# Designing a minibinder against an Actinomycetota methyltransferase

The target is a methyltransferase from Actinomycetota, possibly a single domain of it.

Target sequence: MHALRAIHRVLIPGGILLDIHPIPPSARAEVRGESLGEFDDAEFFEIVRAAEALLEKGDLFSRGTDVEFDWLERYESGEDLLDDVKTWEGCRVPRNVAARVRRVCGPVDVWERVVLRRFRAN

Starting minibinder sequence: MIFFVFPNLYEDDDGRTIARVYILRVRGTRVGTASAEREVRPDDDVDDVIFEVAEEALRNLRNQ

Backbone model:
């Protein structure tokens, strides 16, 4: 399954794996601190969930501690953002959000949540 | 968004054990890289040090 290649996992001597990926809530677009709405990341989150389920299959690994980060990406314009989103796996922009984003001629911020997660061999 | 994590343990020229983590982030055409490192002292838990170095590397990447 190509989804497992989208989430990089490195086995370290001592039996831990490090995993970094976006987590809910879905990415949202903002201009000057005002939300234009959330994207639809449900398919992306399902891909991630399925990959983690495979890692934990057979009780060979258990999920350990994690740290979460707010993550910001800035785009030069709404059109720049919408063009880039076309390349994002598992992400759709609802029509009403896309309409609001498209009207923005200046910078657009995209906020999302990212986790650094540790898995330990049992 | 895809993160690739490359942890490494090595001994430097002074005989100190160093934990280093590189992170590569890819989203569409956007690519970012960052790293961090720290000496692993004899009384440290290596797995904890590696995790903390990874956290620092990820924070460095975020701050770019």
């Amino acid at each position: 399954m190509h989804a497992l290649r989208a989430i990089h996992r490195v086995l370290i001597p001592g039996g831990i794996l490090l995993d970094i990926h976006p987590i809910p809530p879905s990415a949202r677009a903002e201009v000057r601190g005002e939300s234009l709405g959330e994207f639809d990341d449900a398919e992306f989150f399902e891909i991630v969930r399925a990959a983690e389920a495979l890692l934990e299959k057979g009780d060979l690994f258990s999920r350990g501690t994690d740290v979460e980060f707010d993550w910001l990406e800035r785009y030069e314009s709404g059109e720049d953002l919408l063009d880039d989103v076309k390349t994002w796996e598992g992400c759709r922009v609802p029509r009403n959000v896309a309409a609001r984003v498209r009207r923005v001629c200046g910078p657009v911020d995209v906020w999302e949540r990212v986790v650094l997660r540790r898995f330990r061999a049992n | 968004m895809i993160f690739f994590v490359f942890p490494n343990l090595y001994e430097d020229d002074d005989g100190r054990t160093i934990a280093r983590v590189y992170i590569l982030r890819v989203r569409g055409t956007r690519v970012g890289t960052a790293s961090a490192e720290r000496e692993v002292r004899p009384d440290d838990d290596v797995d904890d040090v590696i995790f903390e170095v990874a956290e620092e590397a990820l924070r460095n990447l975020r701050n770019q």

Nothing here was tested at the bench: all structures and effects on binding are model predictions.

## The binder's helix and neighboring strands

The first variant, R27->I/L58->R/L61->A, is a far poorer predicted binder than the starting design, which remains the current lead. In the lead, binder R27 lies against target W88 and forms a salt bridge with E112. On the binder's helix, L58 meets target I20, F69 and W71, and L61 also covers W71. The variant cannot be placed reliably. Putting a charge into this hydrophobic patch while shortening a neighbor is plausibly costly, but the three mutations cannot be separated.

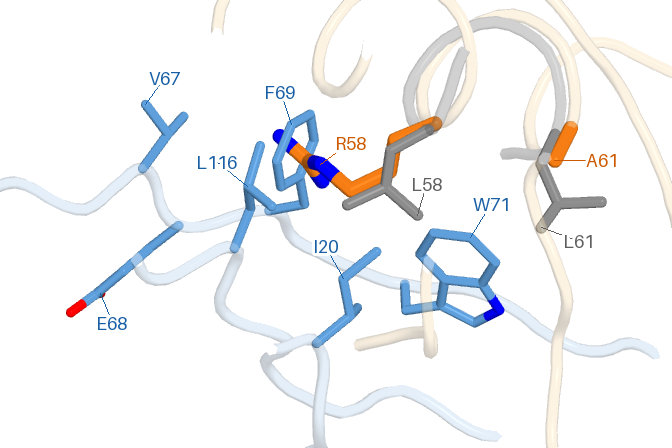
L58->R and L61->A, overlaid on the earlier pose near target I20, F69 and W71, with old side chains gray, new ones orange and target residues blue. The close-ups each come from a single predicted structure, whose polar contacts are dashed; the text follows the consensus of the predictions, so the two can differ.

R27->M/R30->V/L58->V is predicted to impair binding severely. Again, no dependable binding mode emerges. The mutations remove binder R27's salt bridge to target E112 and shorten L58. They also replace R30, on the binder's third strand, which pairs with target E73, hydrogen bonds to the R74 backbone and rests on Y75. Any of these changes could contribute.

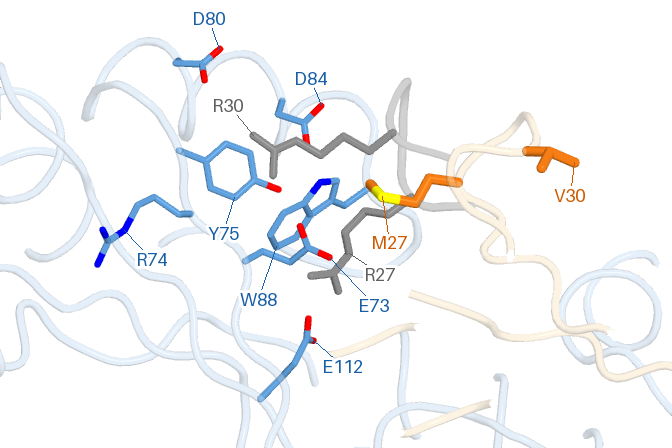
R27->M and R30->V, overlaid on the earlier pose near target E73, Y75, W88 and E112.

With F51->L alone, the modelled interaction gets much weaker. The phenylalanine, on the binder's helix, spans target T65, V67, L116 and R118, whereas leucine reaches only the last two. Nearby, binder I50 and A54 lose their contacts with target I12 and L116, and new polar contacts elsewhere do not compensate. Leucine is hydrophobic too, so the ring's breadth and flat shape probably matter.

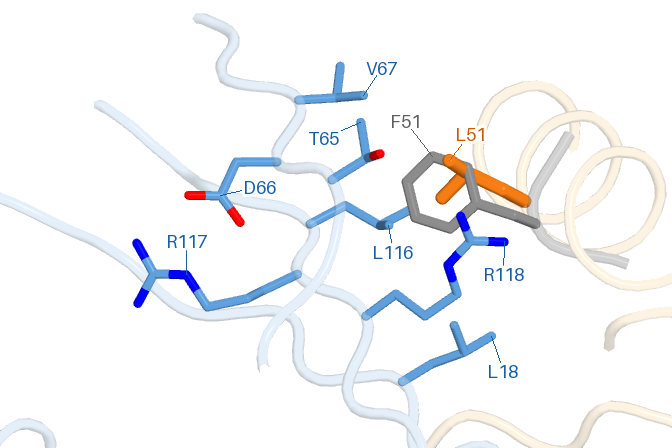
F51->L among target T65, V67, L116 and R118.

A54->L is computed to be strongly unfavorable. Binder A54 sits one helical turn beyond F51, with its methyl group against target L116. The leucine variant has no reliable placement, so its contacts cannot be read. A likely explanation is that the helix lies too close to the target here to accommodate a larger side chain.

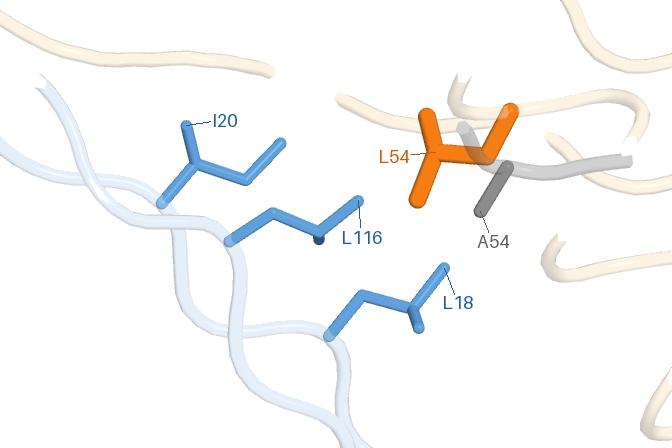
A54->L beside target L18, I20 and L116.

## The binder's first strand and the sites around it

V5->P is a better predicted binder and becomes the current lead. Valine, in the binder's first strand, touches target L18 and I20; proline keeps both and adds V10. On the helix, binder E55 gains a contact with target F69 while R62 loses one. Proline often disrupts strands because it lacks a backbone NH, but here its compact ring may fit the hydrophobic surface well and restrain the backbone in a useful shape.

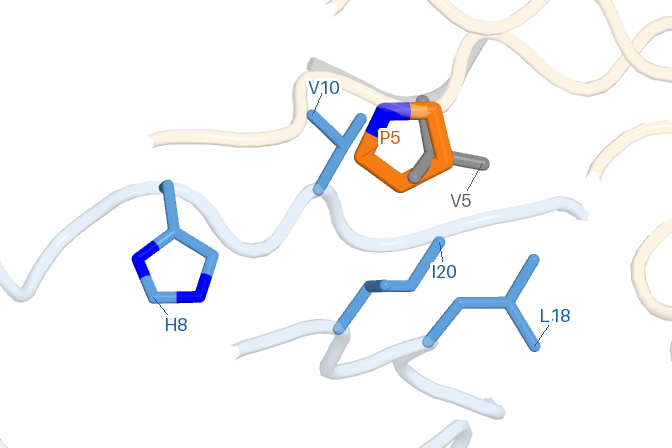
V5->P near target H8, V10, L18 and I20.

M1->F/I2->D/R30->P is predicted to impair binding. Binder M1 nestles among target P22, W71 and E112, whereas phenylalanine leaves the first two and meets W88 and E112. Binder position 2 only grazes the target with either side chain. Proline at position 30 gives up all of arginine's contacts, including salt bridges to target E73 and D80. The losses at positions 1 and 30 are both reasonable suspects.

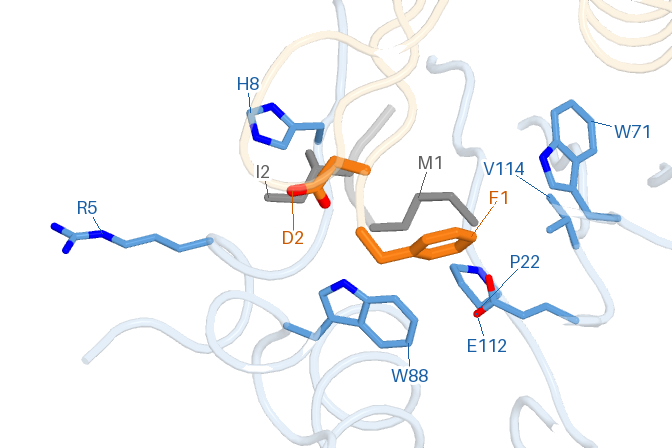
M1->F and I2->D near target H8, P22, W71, W88 and E112.

## The helix across the target's sheet

F51->D makes the modelled interaction far weaker. In the current lead, binder F51 covers target T65, D66, V67, L116 and R118. Aspartate retains only R118, with which it forms a salt bridge, and binder L58 and R59 lose target W71 and F69, respectively. One ion pair apparently cannot replace the nonpolar surface that the ring buries.

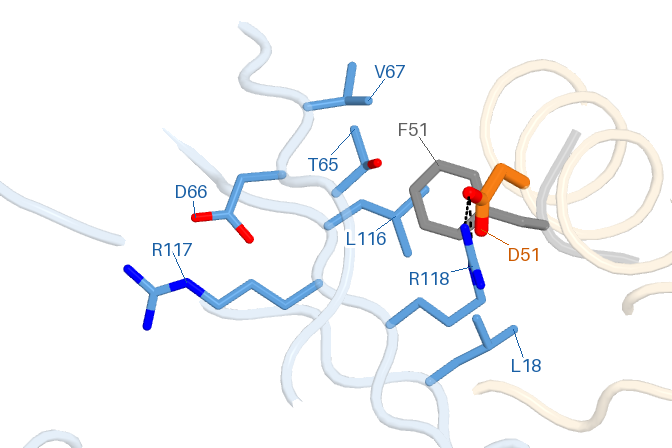
F51->D among target T65, V67, L116 and R118.

The variant I2->V/D47->E/L61->F is computed to be highly unfavorable. Locally, little changes: binder position 2 loses marginal contacts, E47 keeps aspartate's contact with target I16 and salt bridge to R120, and F61 still meets target W71. However, the binder shifts as a whole, and its E55 and R59 come off target F69. Longer or bulkier side chains at 47 and 61 may displace the helix, though neither is tested alone.

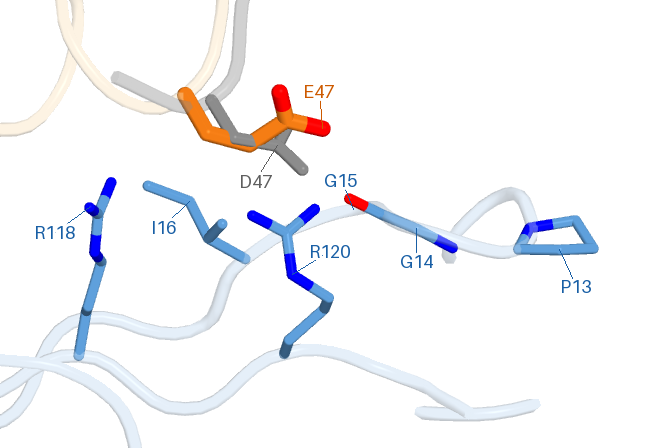
D47->E near target I16, R118 and R120.

F3->L/F51->L/R62->E is a much poorer predicted binder. In the lead, binder F3 reaches from the first strand to target I20, W71 and V114, and R62 lies against W71. The variant loses two interface rings, reverses a charge and has no trustworthy pose. F51->L was damaging by itself in the starting design, so this result says little about the other two mutations.

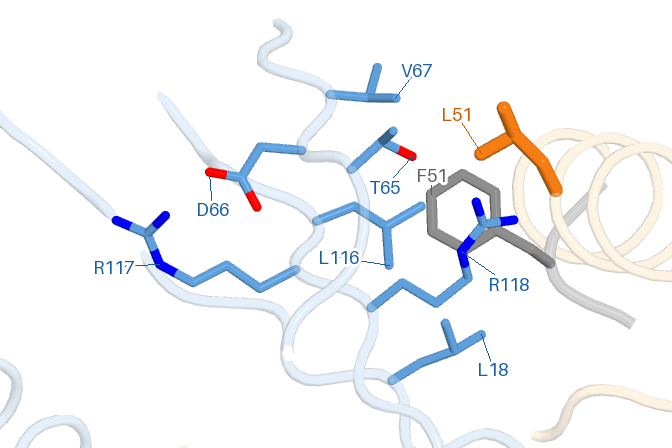
F51->L near target V67, L116 and R118.

L9->Y/F51->Y/A54->Y is predicted to impair binding greatly. Binder L9 has no consistent contact with the target, F51 fills its broad site, and A54 sits against target L18 and L116. The model finds no convincing arrangement for the variant. Crowding at position 54 would agree with the leucine result, and it leaves open whether tyrosine alone could serve at 51.

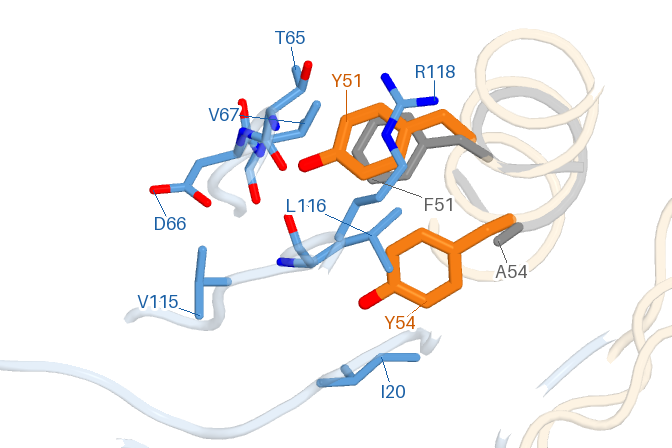
F51->Y and A54->Y, overlaid on the earlier pose near target I20, V67, L116 and R118.

R59->L leaves predicted binding about the same, and the current lead is kept. Both side chains reach from the binder's helix to target F69, while binder I50 and F51 add contacts with target P13 and R117, respectively. Arginine probably touches F69 through its nonpolar stem, a job leucine can also do without the charge.

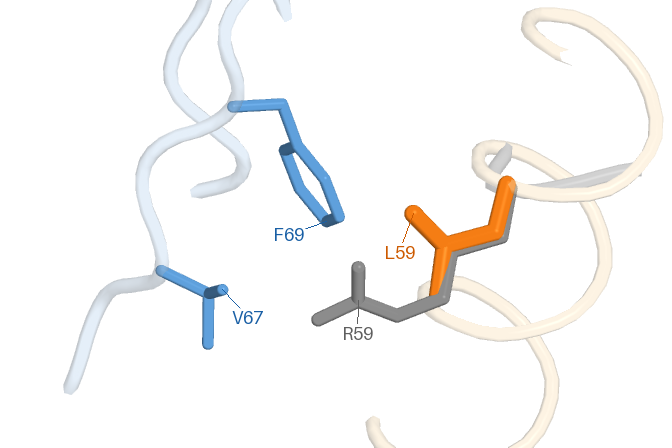
R59->L beside target V67 and F69.

## The binder's N-terminus and the surface around target W71

On its own, I2->V is computed to be essentially neutral and is not carried forward. Binder I2 only brushes target R5 and H8, and valine makes no lasting contact. This suggests that the large predicted loss with I2->V/D47->E/L61->F came from one or both of the helix mutations.

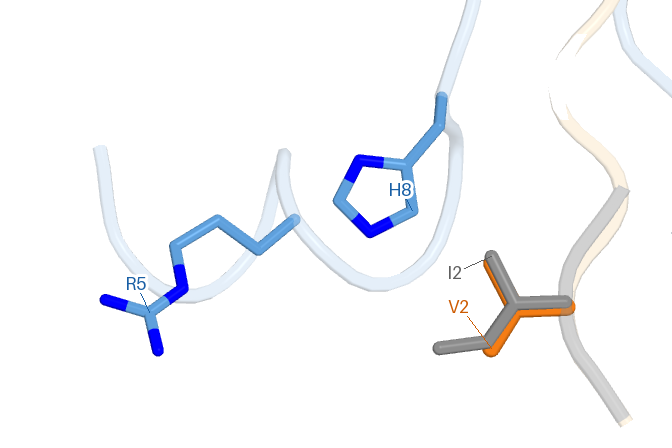
I2->V near target R5 and H8.

For M1->Q/R25->V/L61->I, the modelled interaction becomes much weaker. At binder position 1, glutamine exchanges methionine's nonpolar contacts with target P22, W71 and E112 for hydrogen bonds to the latter two. Valine at 25, on the second strand, loses arginine's contact with target W71 and salt bridge to E73, while binder I61 still touches W71. All three mutations alter the surroundings of this tryptophan, so poorer coverage of it is a plausible shared cause.

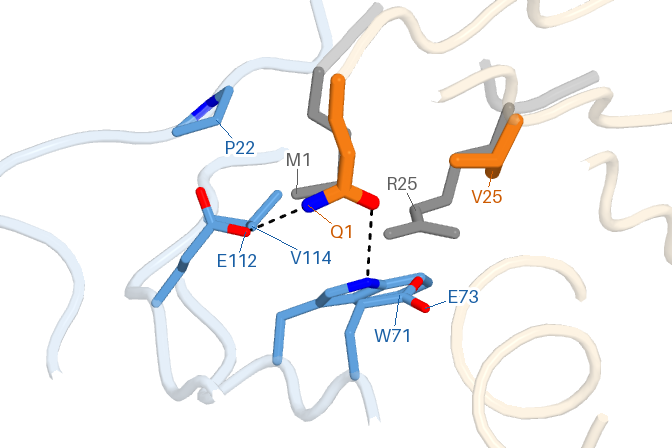
M1->Q and R25->V near target P22, W71, E73 and E112.

## Helix and strand contacts with the hydrophobic patch

F51->L/E55->F/L58->I is computed to be very unfavorable. Each new side chain reaches less of the target: L51 keeps only target L116, F55 keeps F69 but loses V67, and I58 keeps I20 and F69 but loses W71. Adding a ring one turn along the helix does not rescue the design, although F51->L could account for much of the loss.

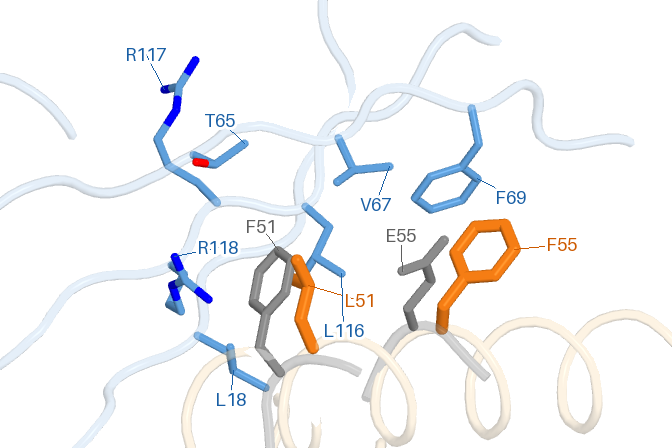
F51->L and E55->F near target V67, F69, L116 and R118.

Predicted binding hardly changes with F4->Q, so the current lead stays. Binder F4, on the first strand, rests against target H8, while glutamine only skims H8 and R9. Unlike F51, this phenylalanine seems peripheral enough for a polar side chain to replace it.

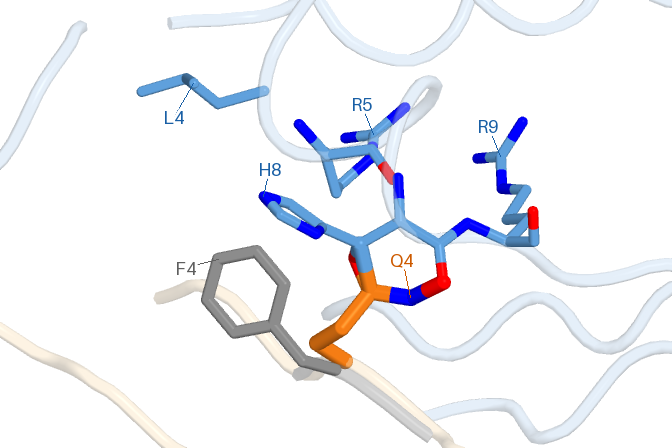
F4->Q near target H8 and R9.

P5->V/I23->V/F51->L gives a far poorer predicted binder. Restoring valine at binder position 5 forfeits target V10, shortening I23 removes a faint contact with target I20, and L51 holds only target L116. The variant undoes a favorable mutation and repeats an unfavorable one, so the contribution of I23->V is unknown.

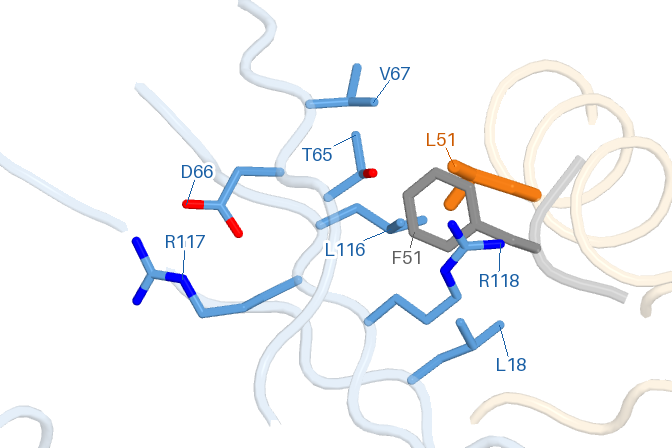
F51->L near target T65, V67, L116 and R118.

## The target strand from F69 to Y75

R25->M/R30->H/R62->Q is predicted to improve binding, and all three mutations pass into the current lead. Binder M25 gives up arginine's contact with target W71 and its salt bridge to E73, which it now only grazes. Binder H30 loses the salt bridges to target E73 and D80 and the bond to the R74 backbone, but hydrogen bonds to E73 and stays against Y75. At the end of the helix, Q62 keeps target W71 and adds F69 and a hydrogen bond to the D70 backbone.

The closer engagement of Q62 may help, but no single mutation can take the credit. The salt bridges from binder positions 25 and 30 appear dispensable in this combination, which cautions against blaming earlier losses on those charges alone.

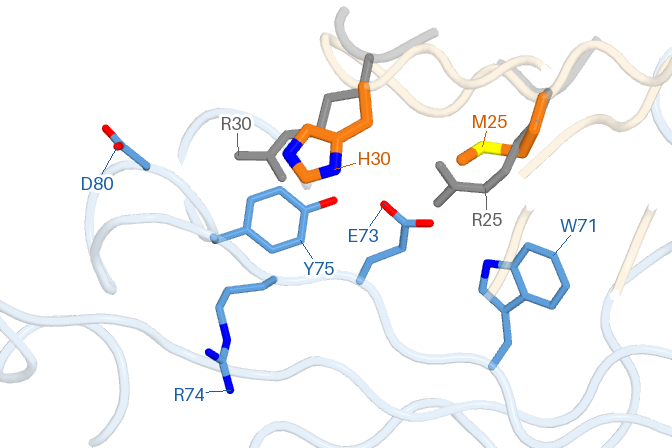
R30->H and R25->M near target W71, E73, Y75 and D80.

## The middle of the helix

E55->Q has no appreciable effect on predicted binding and is not retained. Binder E55 lies against target V67 and F69, whereas glutamine only lightly touches V67 and L116, and binder R59 loses F69. Neither the negative charge nor these particular contacts seem crucial.

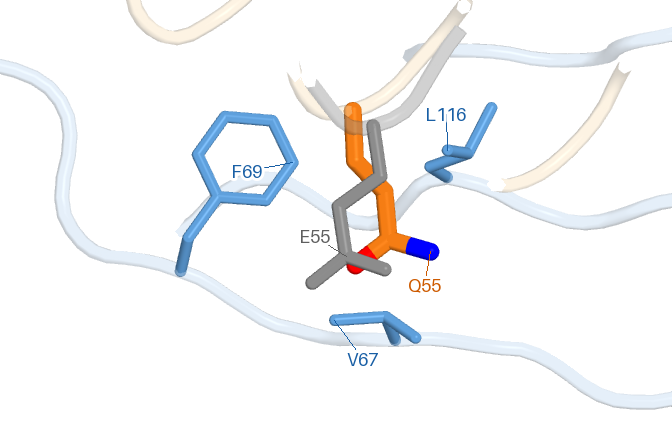
E55->Q near target V67, F69 and L116.

With A54->I, the modelled interaction gets far weaker. Isoleucine keeps alanine's contact with target L116 and adds L18, but binder P5 loses L18, E55 loses F69 and L58 loses W71. The branched side chain probably acts as a wedge, gaining a local contact while loosening its neighbors, in keeping with the leucine and tyrosine variants.

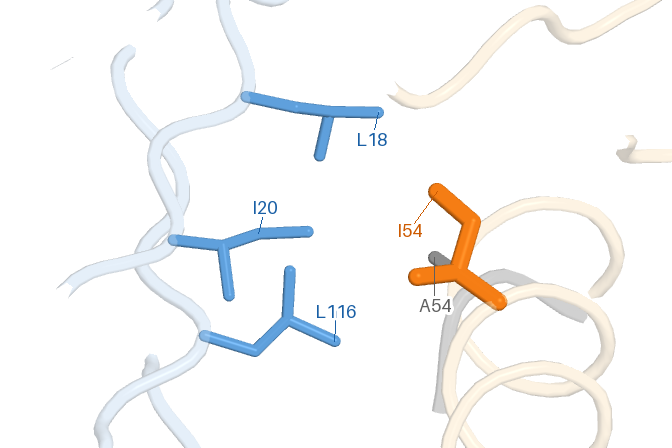
A54->I beside target L18, I20 and L116.

## What the target wants from a binder

The best design carries V5->P/R25->M/R30->H/R62->Q. It is a better predicted binder than the start, and its interface is modelled with confidence.

Final sequence: MIFFPFPNLYEDDDGRTIARVYILMVRGTHVGTASAEREVRPDDDVDDVIFEVAEEALRNLQNQ

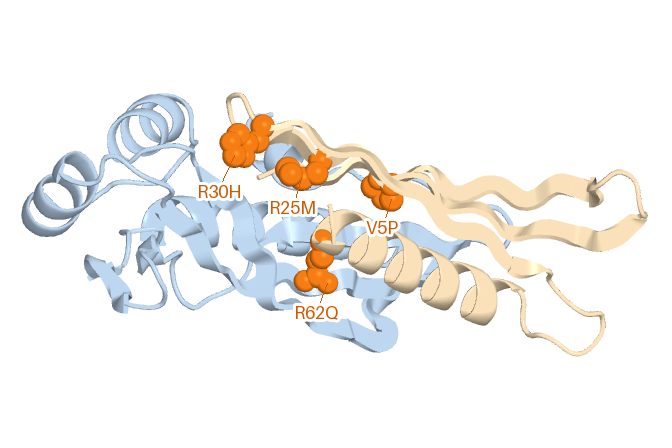
The final complex, with the target pale blue, the binder pale orange and side chains that differ from the start as orange spheres.

The predictions favor close, largely hydrophobic coverage of the target's sheet. The clearest preferences are phenylalanine at binder position 51, over target V67, L116 and R118; a small alanine at 54, against target L116; and proline at 5, over target L18 and I20. Binder M1, F3, L58 and L61 surround target W71 and are worth keeping, although they were changed only in combinations.

Around this core, the favored design has neutral hydrogen-bonding side chains at binder positions 30 and 62, facing target E73 and the D70 backbone, introduced together with M25. It retains salt bridges from binder R27, D47 and D48 to target E112, R120 and R118, respectively, whose individual worth is untested. Binder positions 2, 4, 55 and 59 each tolerate the single substitution tried.

Above all, the predictions argue against shrinking or charging the side chain at binder position 51 and against adding bulk at 54, where an extra contact can come at the expense of the surrounding fit.